Student: Which surface of the target, a protein adenylyltransferase from Methanocorpusculaceae, does this nanobody cover?

Target sequence: MSIRQTVLETLEHEYPYLQERFGLVQLRLFGSVSRGEDSEESDIDLLYIFKPEYETYQNLFALHEYLTELFGRKVDLVSEEWSGERFLSVVLQDAVTCSAGGMA

Starting nanobody: EVQLVESGGGLVQPGGSLRLSCAASGVTFDNDVMGWFRQAPGKGREFVATHLIGDGIQRTNYADSVKGRFTISRDNAGNSVYLQMNSLRAEDTAVYYCLFHDLRGFTFSMEDVYWGQGTQVTVSS

Folding the sequences together gives this model.
Amino acid sequence: MSIRQTVLETLEHEYPYLQERFGLVQLRLFGSVSRGEDSEESDIDLLYIFKPEYETYQNLFALHEYLTELFGRKVDLVSEEWSGERFLSVVLQDAVTCSAGGMA
Amino acid sequence: EVQLVESGGGLVQPGGSLRLSCAASGVTFDNDVMGWFRQAPGKGREFVATHLIGDGIQRTNYADSVKGRFTISRDNAGNSVYLQMNSLRAEDTAVYYCLFHDLRGFTFSMEDVYWGQGTQVTVSS
């Protein structure tokens, strides 16, 4: 049974806190969970963008620890800004964005 | 196989200095982070300093509590990272762990993080 809905609901609930604490501009779910094709062994794959002043290894490490604890499962974080255009064109087709809602 | 060996810990008086070393083997230094975390008794692991290299950039970052006192450096030829610790205080007492994080895959995953076994630093009169 897919964890897609649970992951999306959790991210929606937590996103305001994640933005404030970690300086996120954007967070998107992608990969097998975003497509509802996940198994019990699947990682949760997320694309992120930080505000420039939050773009540090320690912040990324802390975000990863927080999300791993939150979901109780392996989390993989991929920089949207450092990803190639080909990769993004594929994953964004099925990605679900967790941005703050008020943005058009 | 990645292996990290720390050295240079010990007992030192407040205000003193120590230099920690971490020798890495089984690594290629081209897109990675090396650095130091520490853990005091009864506390969680705490970030100390990192040195990132990749895509033509190098960056160092320090915890606020050690800025101006600690300096991280890297020896490319020797596959080593160092932490120079000056003006040591009692609160710096901890086990210090070397870290290597392979960023060549461009995905942040704990499977690509390697830790040393740690070296004890004790700051006491």

Tutor: It covers a helix running from the target's Tyr57 to His64, a strand around Asp76 to Val78, and nearby Trp82. Numbering is sequential along each chain, without an antibody scheme. All structures and binding effects here are computed, not measured. Each candidate carries mutations in the binder and is compared with the template, the best design so far.

Student: Does p.Val33Ala + p.Gly54Ile + p.Asp55Gly + p.Phe106Leu reduce predicted affinity?

Tutor: No, it raises it greatly, and this candidate becomes the template. In CDR2, Ile54 reaches the target's Trp82, which glycine did not, and the binder's Ile57 joins it, while Gly55 mostly gives up aspartate's contact there. In CDR3, Phe106 only grazed the strand, but Leu106 meets Trp82 and forms a backbone hydrogen bond with the target's Ser79. Ala33 in CDR1 keeps valine's contact with the target's Tyr57. Nonpolar cover for Trp82 plausibly helps, though no single mutation can take the credit.

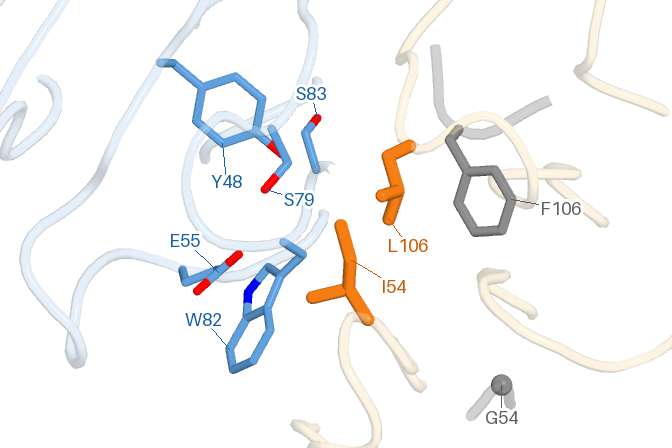
Binder mutations p.Phe106Leu and p.Gly54Ile near the target's Ser79 and Trp82, with old side chains gray, new ones orange and target residues blue. Each close-up shows one of several predicted models, with close polar atoms joined by dashes; the text goes by what most predictions agree on, which may be fewer bonds.

Student: Is the p.Thr107Tyr variant predicted to be a stronger binder?

Tutor: No, a weaker one. Both side chains at this CDR3 position lie against the target's Asp76 and Val78. The ring may be too bulky beside the strand, but the contacts don't show the cause.

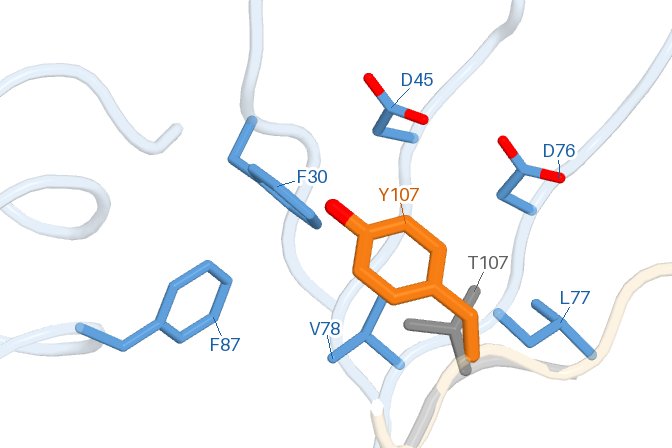
Binder mutation p.Thr107Tyr beside the target's Asp76, Leu77 and Val78.

Student: Assume p.Leu52Phe + p.Leu106Phe were introduced. Is binding predicted to drop?

Tutor: No, it's predicted to rise, and both mutations enter the template. In CDR2, Phe52 keeps leucine's contacts with the target's Thr56 and Tyr57 and extends to Glu55. Phe106 retains the Ser79 backbone bond and the Trp82 contact, and the framework's Trp115 meets the target's Phe61. The broader rings may cover these surfaces better, but their contributions can't be separated.

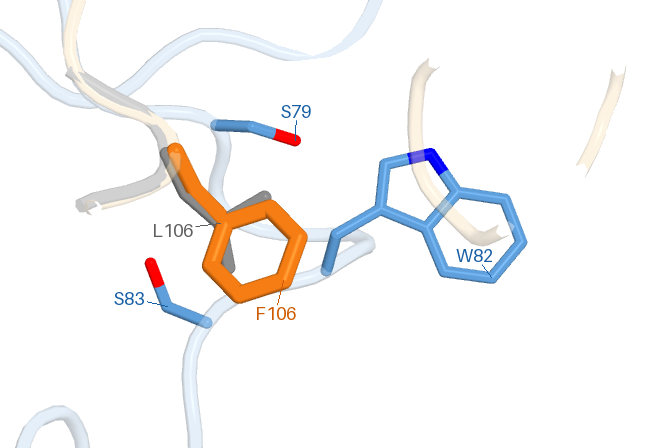
Binder mutation p.Leu106Phe with the target's Ser79, Trp82 and Ser83.

Student: Does p.Ala33Val + p.Phe52Met + p.Gly55Asn + p.Thr107Val reduce modelled affinity?

Tutor: Yes, sharply. Val33 and Val107 keep their predecessors' partners, and Asn55, like glycine, only brushes the target's Trp82. Met52, however, leaves the target's Glu55 and Thr56 and hardly reaches Tyr57. The binder's Ile57 also loses Trp82, and its Arg59 loses a salt bridge to Glu55, suggesting that CDR2 loosens as a whole.

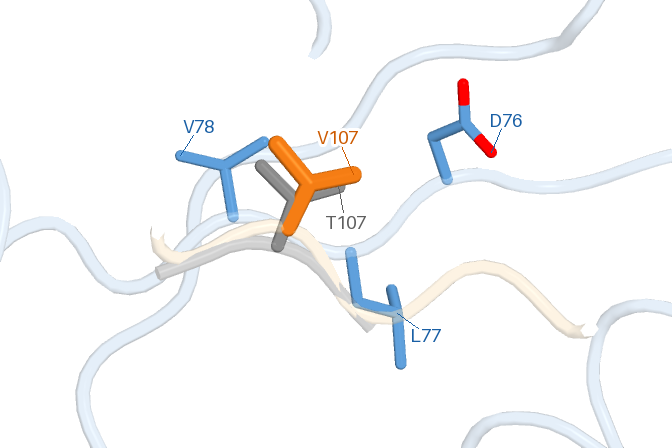
Binder mutation p.Thr107Val against the target's Asp76, Leu77 and Val78.

Student: Is the p.Ser109Glu variant expected to bind more strongly?

Tutor: No, about as well, so the template stays. Ser109 in CDR3 hydrogen-bonds to the target's Asp76. Glutamate still touches that residue but trades the bond for a close pairing of negative charges. That looks unfavorable, and the contacts don't explain why it is tolerated.

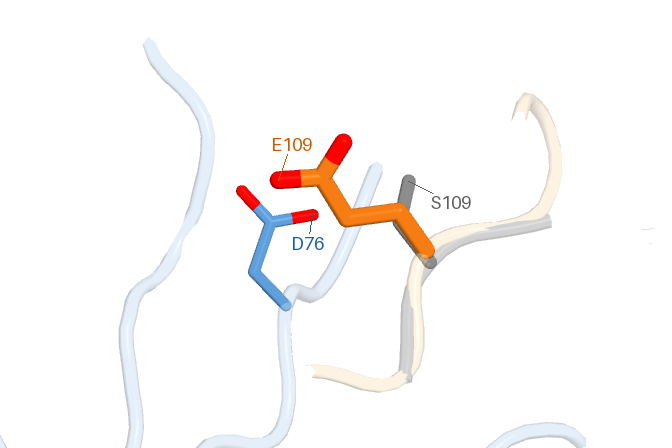
Binder mutation p.Ser109Glu next to the target's Asp76.

Student: Suppose we introduce p.Ile54Val + p.Arg59Val + p.Leu99Asp + p.Phe106Leu. Is binding predicted to drop?

Tutor: Yes, steeply, and the complex can't be modelled reliably, so only the old contacts offer clues. Valine cannot reproduce Arg59's salt bridge and hydrogen bond to the target's Glu55. Asp99 puts a charge where CDR3 leucine met the target's Tyr57, and positions 54 and 106 both shrink beside Trp82. Any of these could contribute.

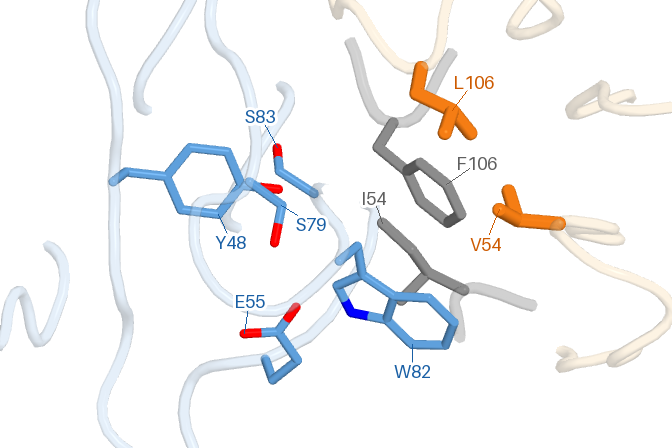
Binder mutations p.Phe106Leu and p.Ile54Val with the target's Glu55, Ser79 and Trp82.

Student: Does p.Ala33Tyr + p.Arg59Asn + p.Phe106Leu + p.Met110Gly reduce computed affinity?

Tutor: Yes, heavily, and the binder's placement is again uncertain. Tyr33 might crowd the target's Tyr57, Asn59 lacks the charge to pair with Glu55, and Leu106 offers Trp82 no ring. Gly110 removes a CDR3 side chain that rested on the target's Phe61 and His64. The blame can't be apportioned.

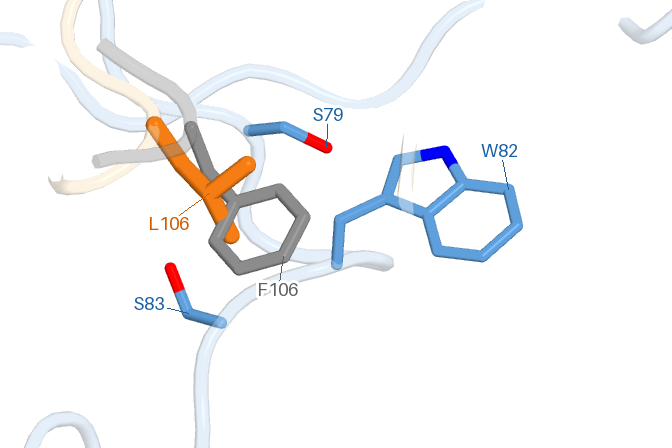
Binder mutation p.Phe106Leu near the target's Ser79, Trp82 and Ser83.

Student: Is the p.Gly55Tyr + p.Ile57Leu + p.Leu99Asp + p.Ser109Leu variant a stronger binder in the predictions?

Tutor: No, far weaker, with no trustworthy arrangement of the complex. Tyr55 and Leu57 reshape CDR2 beside the target's Trp82, and Leu109 cannot make serine's hydrogen bond to Asp76. Asp99 appears in another large loss, perhaps because burying a charge against the target's Tyr57 is costly, but it isn't tested alone.

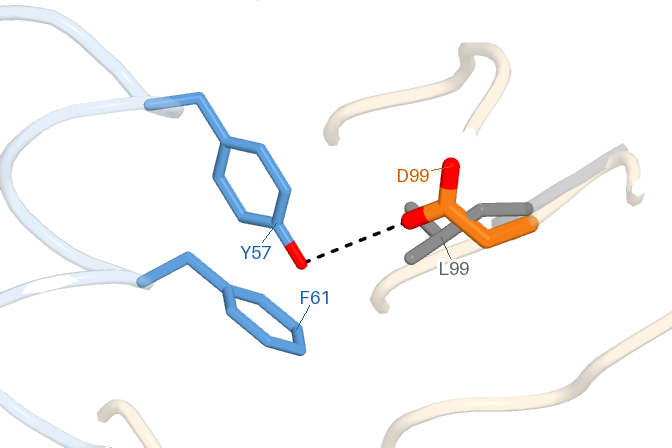
Binder mutation p.Leu99Asp by the target's Tyr57 and Phe61.

Student: Assume p.His101Met + p.Val113Ile were introduced. Is binding predicted to fall?

Tutor: Yes, a long way, and the binding mode is unresolved. In CDR3, His101 touches and hydrogen-bonds to the target's Tyr57, while Val113 only skims it. Methionine is a poor hydrogen-bond partner, which is a plausible cause, though the larger Ile113 could also interfere.

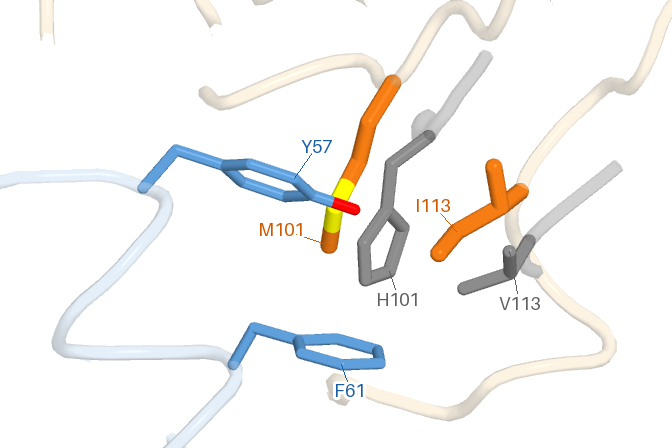
Binder mutations p.His101Met and p.Val113Ile near the target's Tyr57 and Phe61.

Student: Does p.Phe108Val reduce predicted affinity?

Tutor: Yes, it does. Phe108 in CDR3 nestles among the target's Tyr57, Leu60, Phe61 and His64, while its backbone hydrogen-bonds to Leu77. Valine keeps that bond and touches Leu60 and Leu77, but loses the aromatic neighbors. It seems too short to fill this pocket.

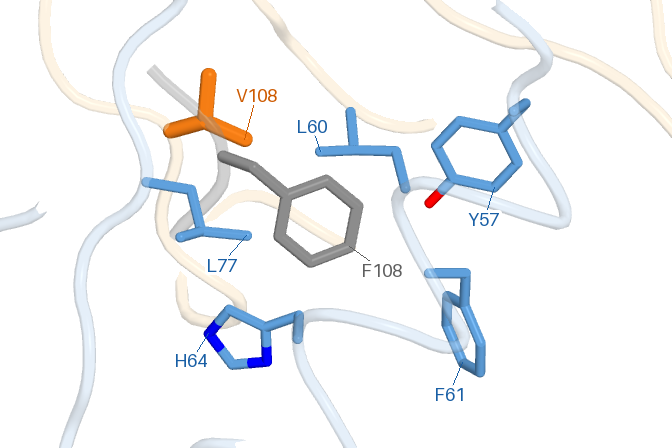
Binder mutation p.Phe108Val among the target's Tyr57, Leu60, Phe61, His64 and Leu77.

Student: Is the p.Phe52Thr + p.Ile54Met + p.Gly55Arg + p.Phe108Leu variant predicted to bind more tightly?

Tutor: No, much more weakly. Met54 preserves contact with the target's Trp82, and Arg55 adds a hydrogen bond to that residue's backbone. But Thr52 loses the target's Glu55 and Thr56 and scarcely meets Tyr57, while Leu108 holds Leu60 and His64 but misses Tyr57 and Phe61. The framework's Phe37 also parts from Tyr57. The lost aromatic packing probably outweighs the new bond.

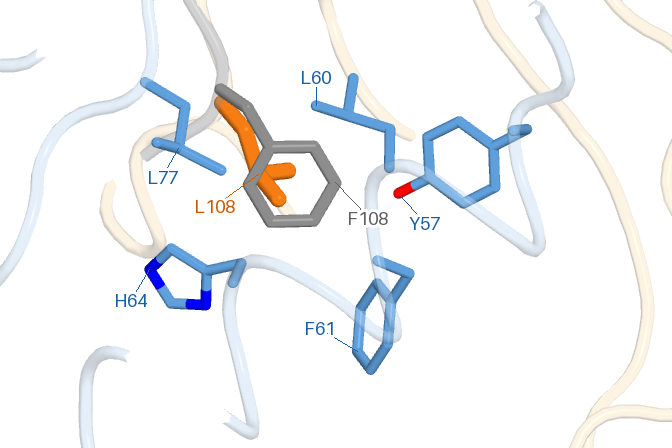
Binder mutation p.Phe108Leu among the target's Tyr57, Leu60, Phe61, His64 and Leu77.

Student: If p.Phe108Glu were introduced, is binding predicted to drop?

Tutor: Yes, drastically. Glu108 leaves the pocket, loses the backbone bond to the target's Leu77 and merely grazes the strand. The binder's Phe106 shifts from Ser79 and Trp82 to the target's Phe87. A charge in this largely nonpolar pocket apparently displaces the loop, whereas valine keeps it anchored.

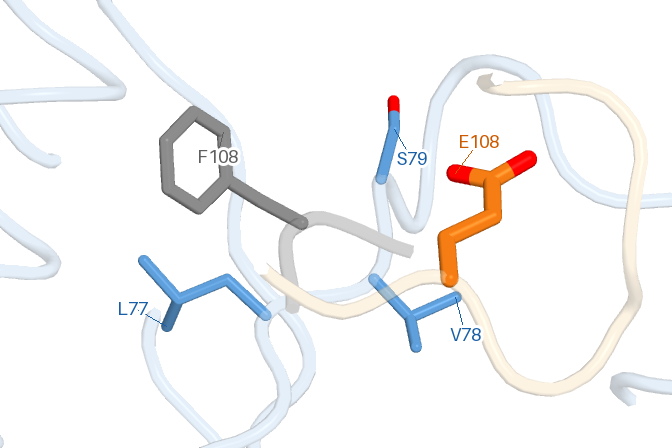
Binder mutation p.Phe108Glu near the target's Leu77, Val78 and Ser79, with the old binder overlaid on the new pose.

Student: Does p.His101Asn reduce modelled affinity?

Tutor: No, it raises it, and Asn101 joins the template. Like histidine, asparagine touches and hydrogen-bonds to the target's Tyr57. The smaller amide may fit more comfortably, although the unchanged contacts don't establish that. Together with the methionine candidate, this suggests the position favors a polar partner.

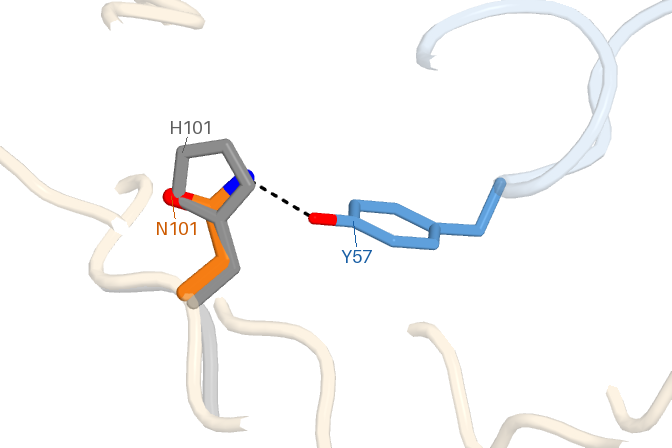
Binder mutation p.His101Asn beside the target's Tyr57.

Student: Is the p.Thr50Val + p.Phe52Leu + p.Arg59Tyr + p.Phe106Leu variant expected to be a stronger binder?

Tutor: No, it's weaker. Val50 in CDR2 keeps threonine's contact with the target's Tyr57, but Leu52 only brushes that residue, and Tyr59 forfeits arginine's hold on Glu55. Leu106 stays on the target's Trp82 without the Ser79 bond, and the binder's Ile57 slips off Trp82. Leucine at 106 made that bond in an earlier template, so its loss may reflect the combination.

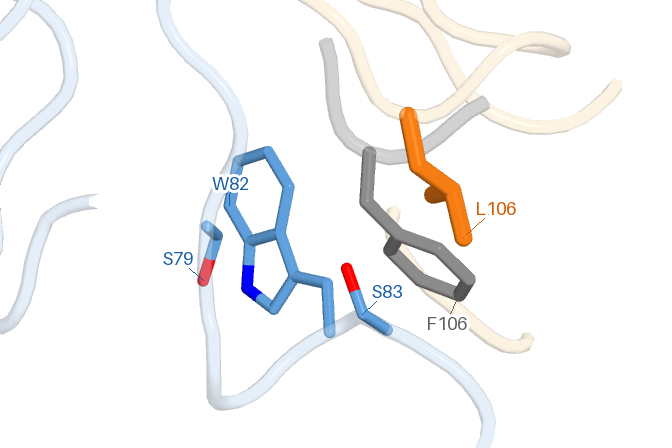
Binder mutation p.Phe106Leu alongside the target's Ser79, Trp82 and Ser83.

Student: Assume p.Gly55Asp were introduced. Is binding predicted to drop?

Tutor: Yes, it's predicted to drop. Aspartate makes fuller contact with the target's Trp82 than glycine does, yet the binder's Phe52 loses the target's Glu55. Glycine may allow a CDR2 shape that a side chain disturbs.

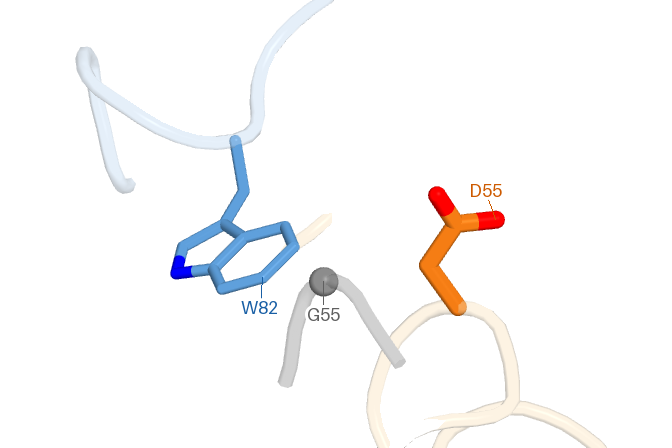
Binder mutation p.Gly55Asp next to the target's Trp82.

Student: Does p.Gly55Asn reduce predicted affinity?

Tutor: Yes, it lowers it. Asn55, like glycine, hardly touches the target's Trp82. The binder's Phe52 moves from the target's Glu55 and Thr56 toward Trp82, which the binder's Ile57 no longer reaches. Since a neutral side chain also costs, loop shape is a likelier explanation than charge alone.

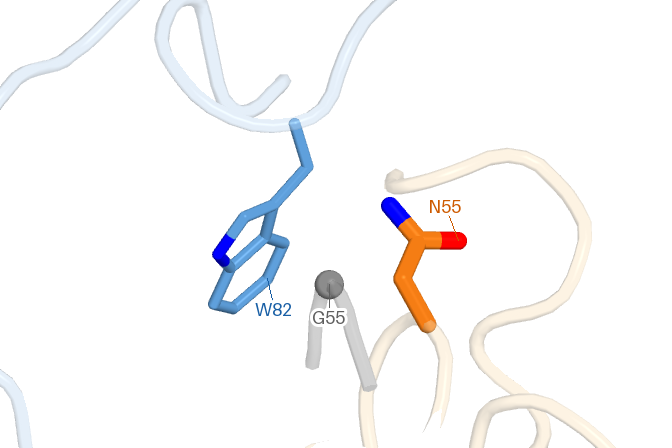
Binder mutation p.Gly55Asn next to the target's Trp82.

Student: Which design is best overall?

Tutor: The one carrying p.Val33Ala + p.Leu52Phe + p.Gly54Ile + p.Asp55Gly + p.His101Asn, with position 106 back at its original phenylalanine. Its interface is modelled confidently, and it is predicted to bind far better than the starting nanobody.

Final sequence: EVQLVESGGGLVQPGGSLRLSCAASGVTFDNDAMGWFRQAPGKGREFVATHFIIGGIQRTNYADSVKGRFTISRDNAGNSVYLQMNSLRAEDTAVYYCLFNDLRGFTFSMEDVYWGQGTQVTVSS

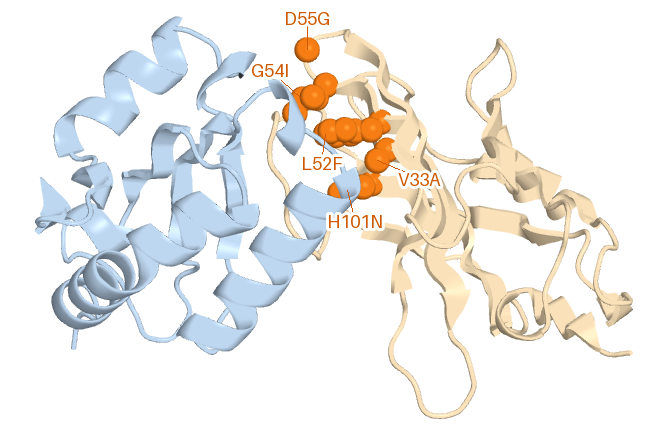
The whole final complex, with the target pale blue, the binder pale orange and side chains that differ from the start as orange spheres.

Student: What does this target want from a binder?

Tutor: The predictions favor a large aromatic at binder position 108, filling the pocket among the target's Tyr57, Leu60, Phe61 and His64, with backbone bonds from 108 and 106 to the target's Leu77 and Ser79. Around the target's Tyr57, they favor a compact hydrogen-bonding asparagine at 101, supported by the binder's Ala33, Phe52 and Leu99. The target's Trp82 suits nonpolar cover from the binder's Ile54, Ile57 and Phe106, with glycine at 55. The binder's Arg59 and Glu111 supply opposite charges to the target's Glu55 and Lys74, while position 109 tolerates serine or glutamate.

Single mutations argue against valine and especially glutamate at 108, tyrosine at 107, and aspartate or asparagine at 55. Less certainly, because the evidence comes from combined mutations, the predictions also discourage a charge at 99, methionine at 101, and giving up Phe52 or Arg59.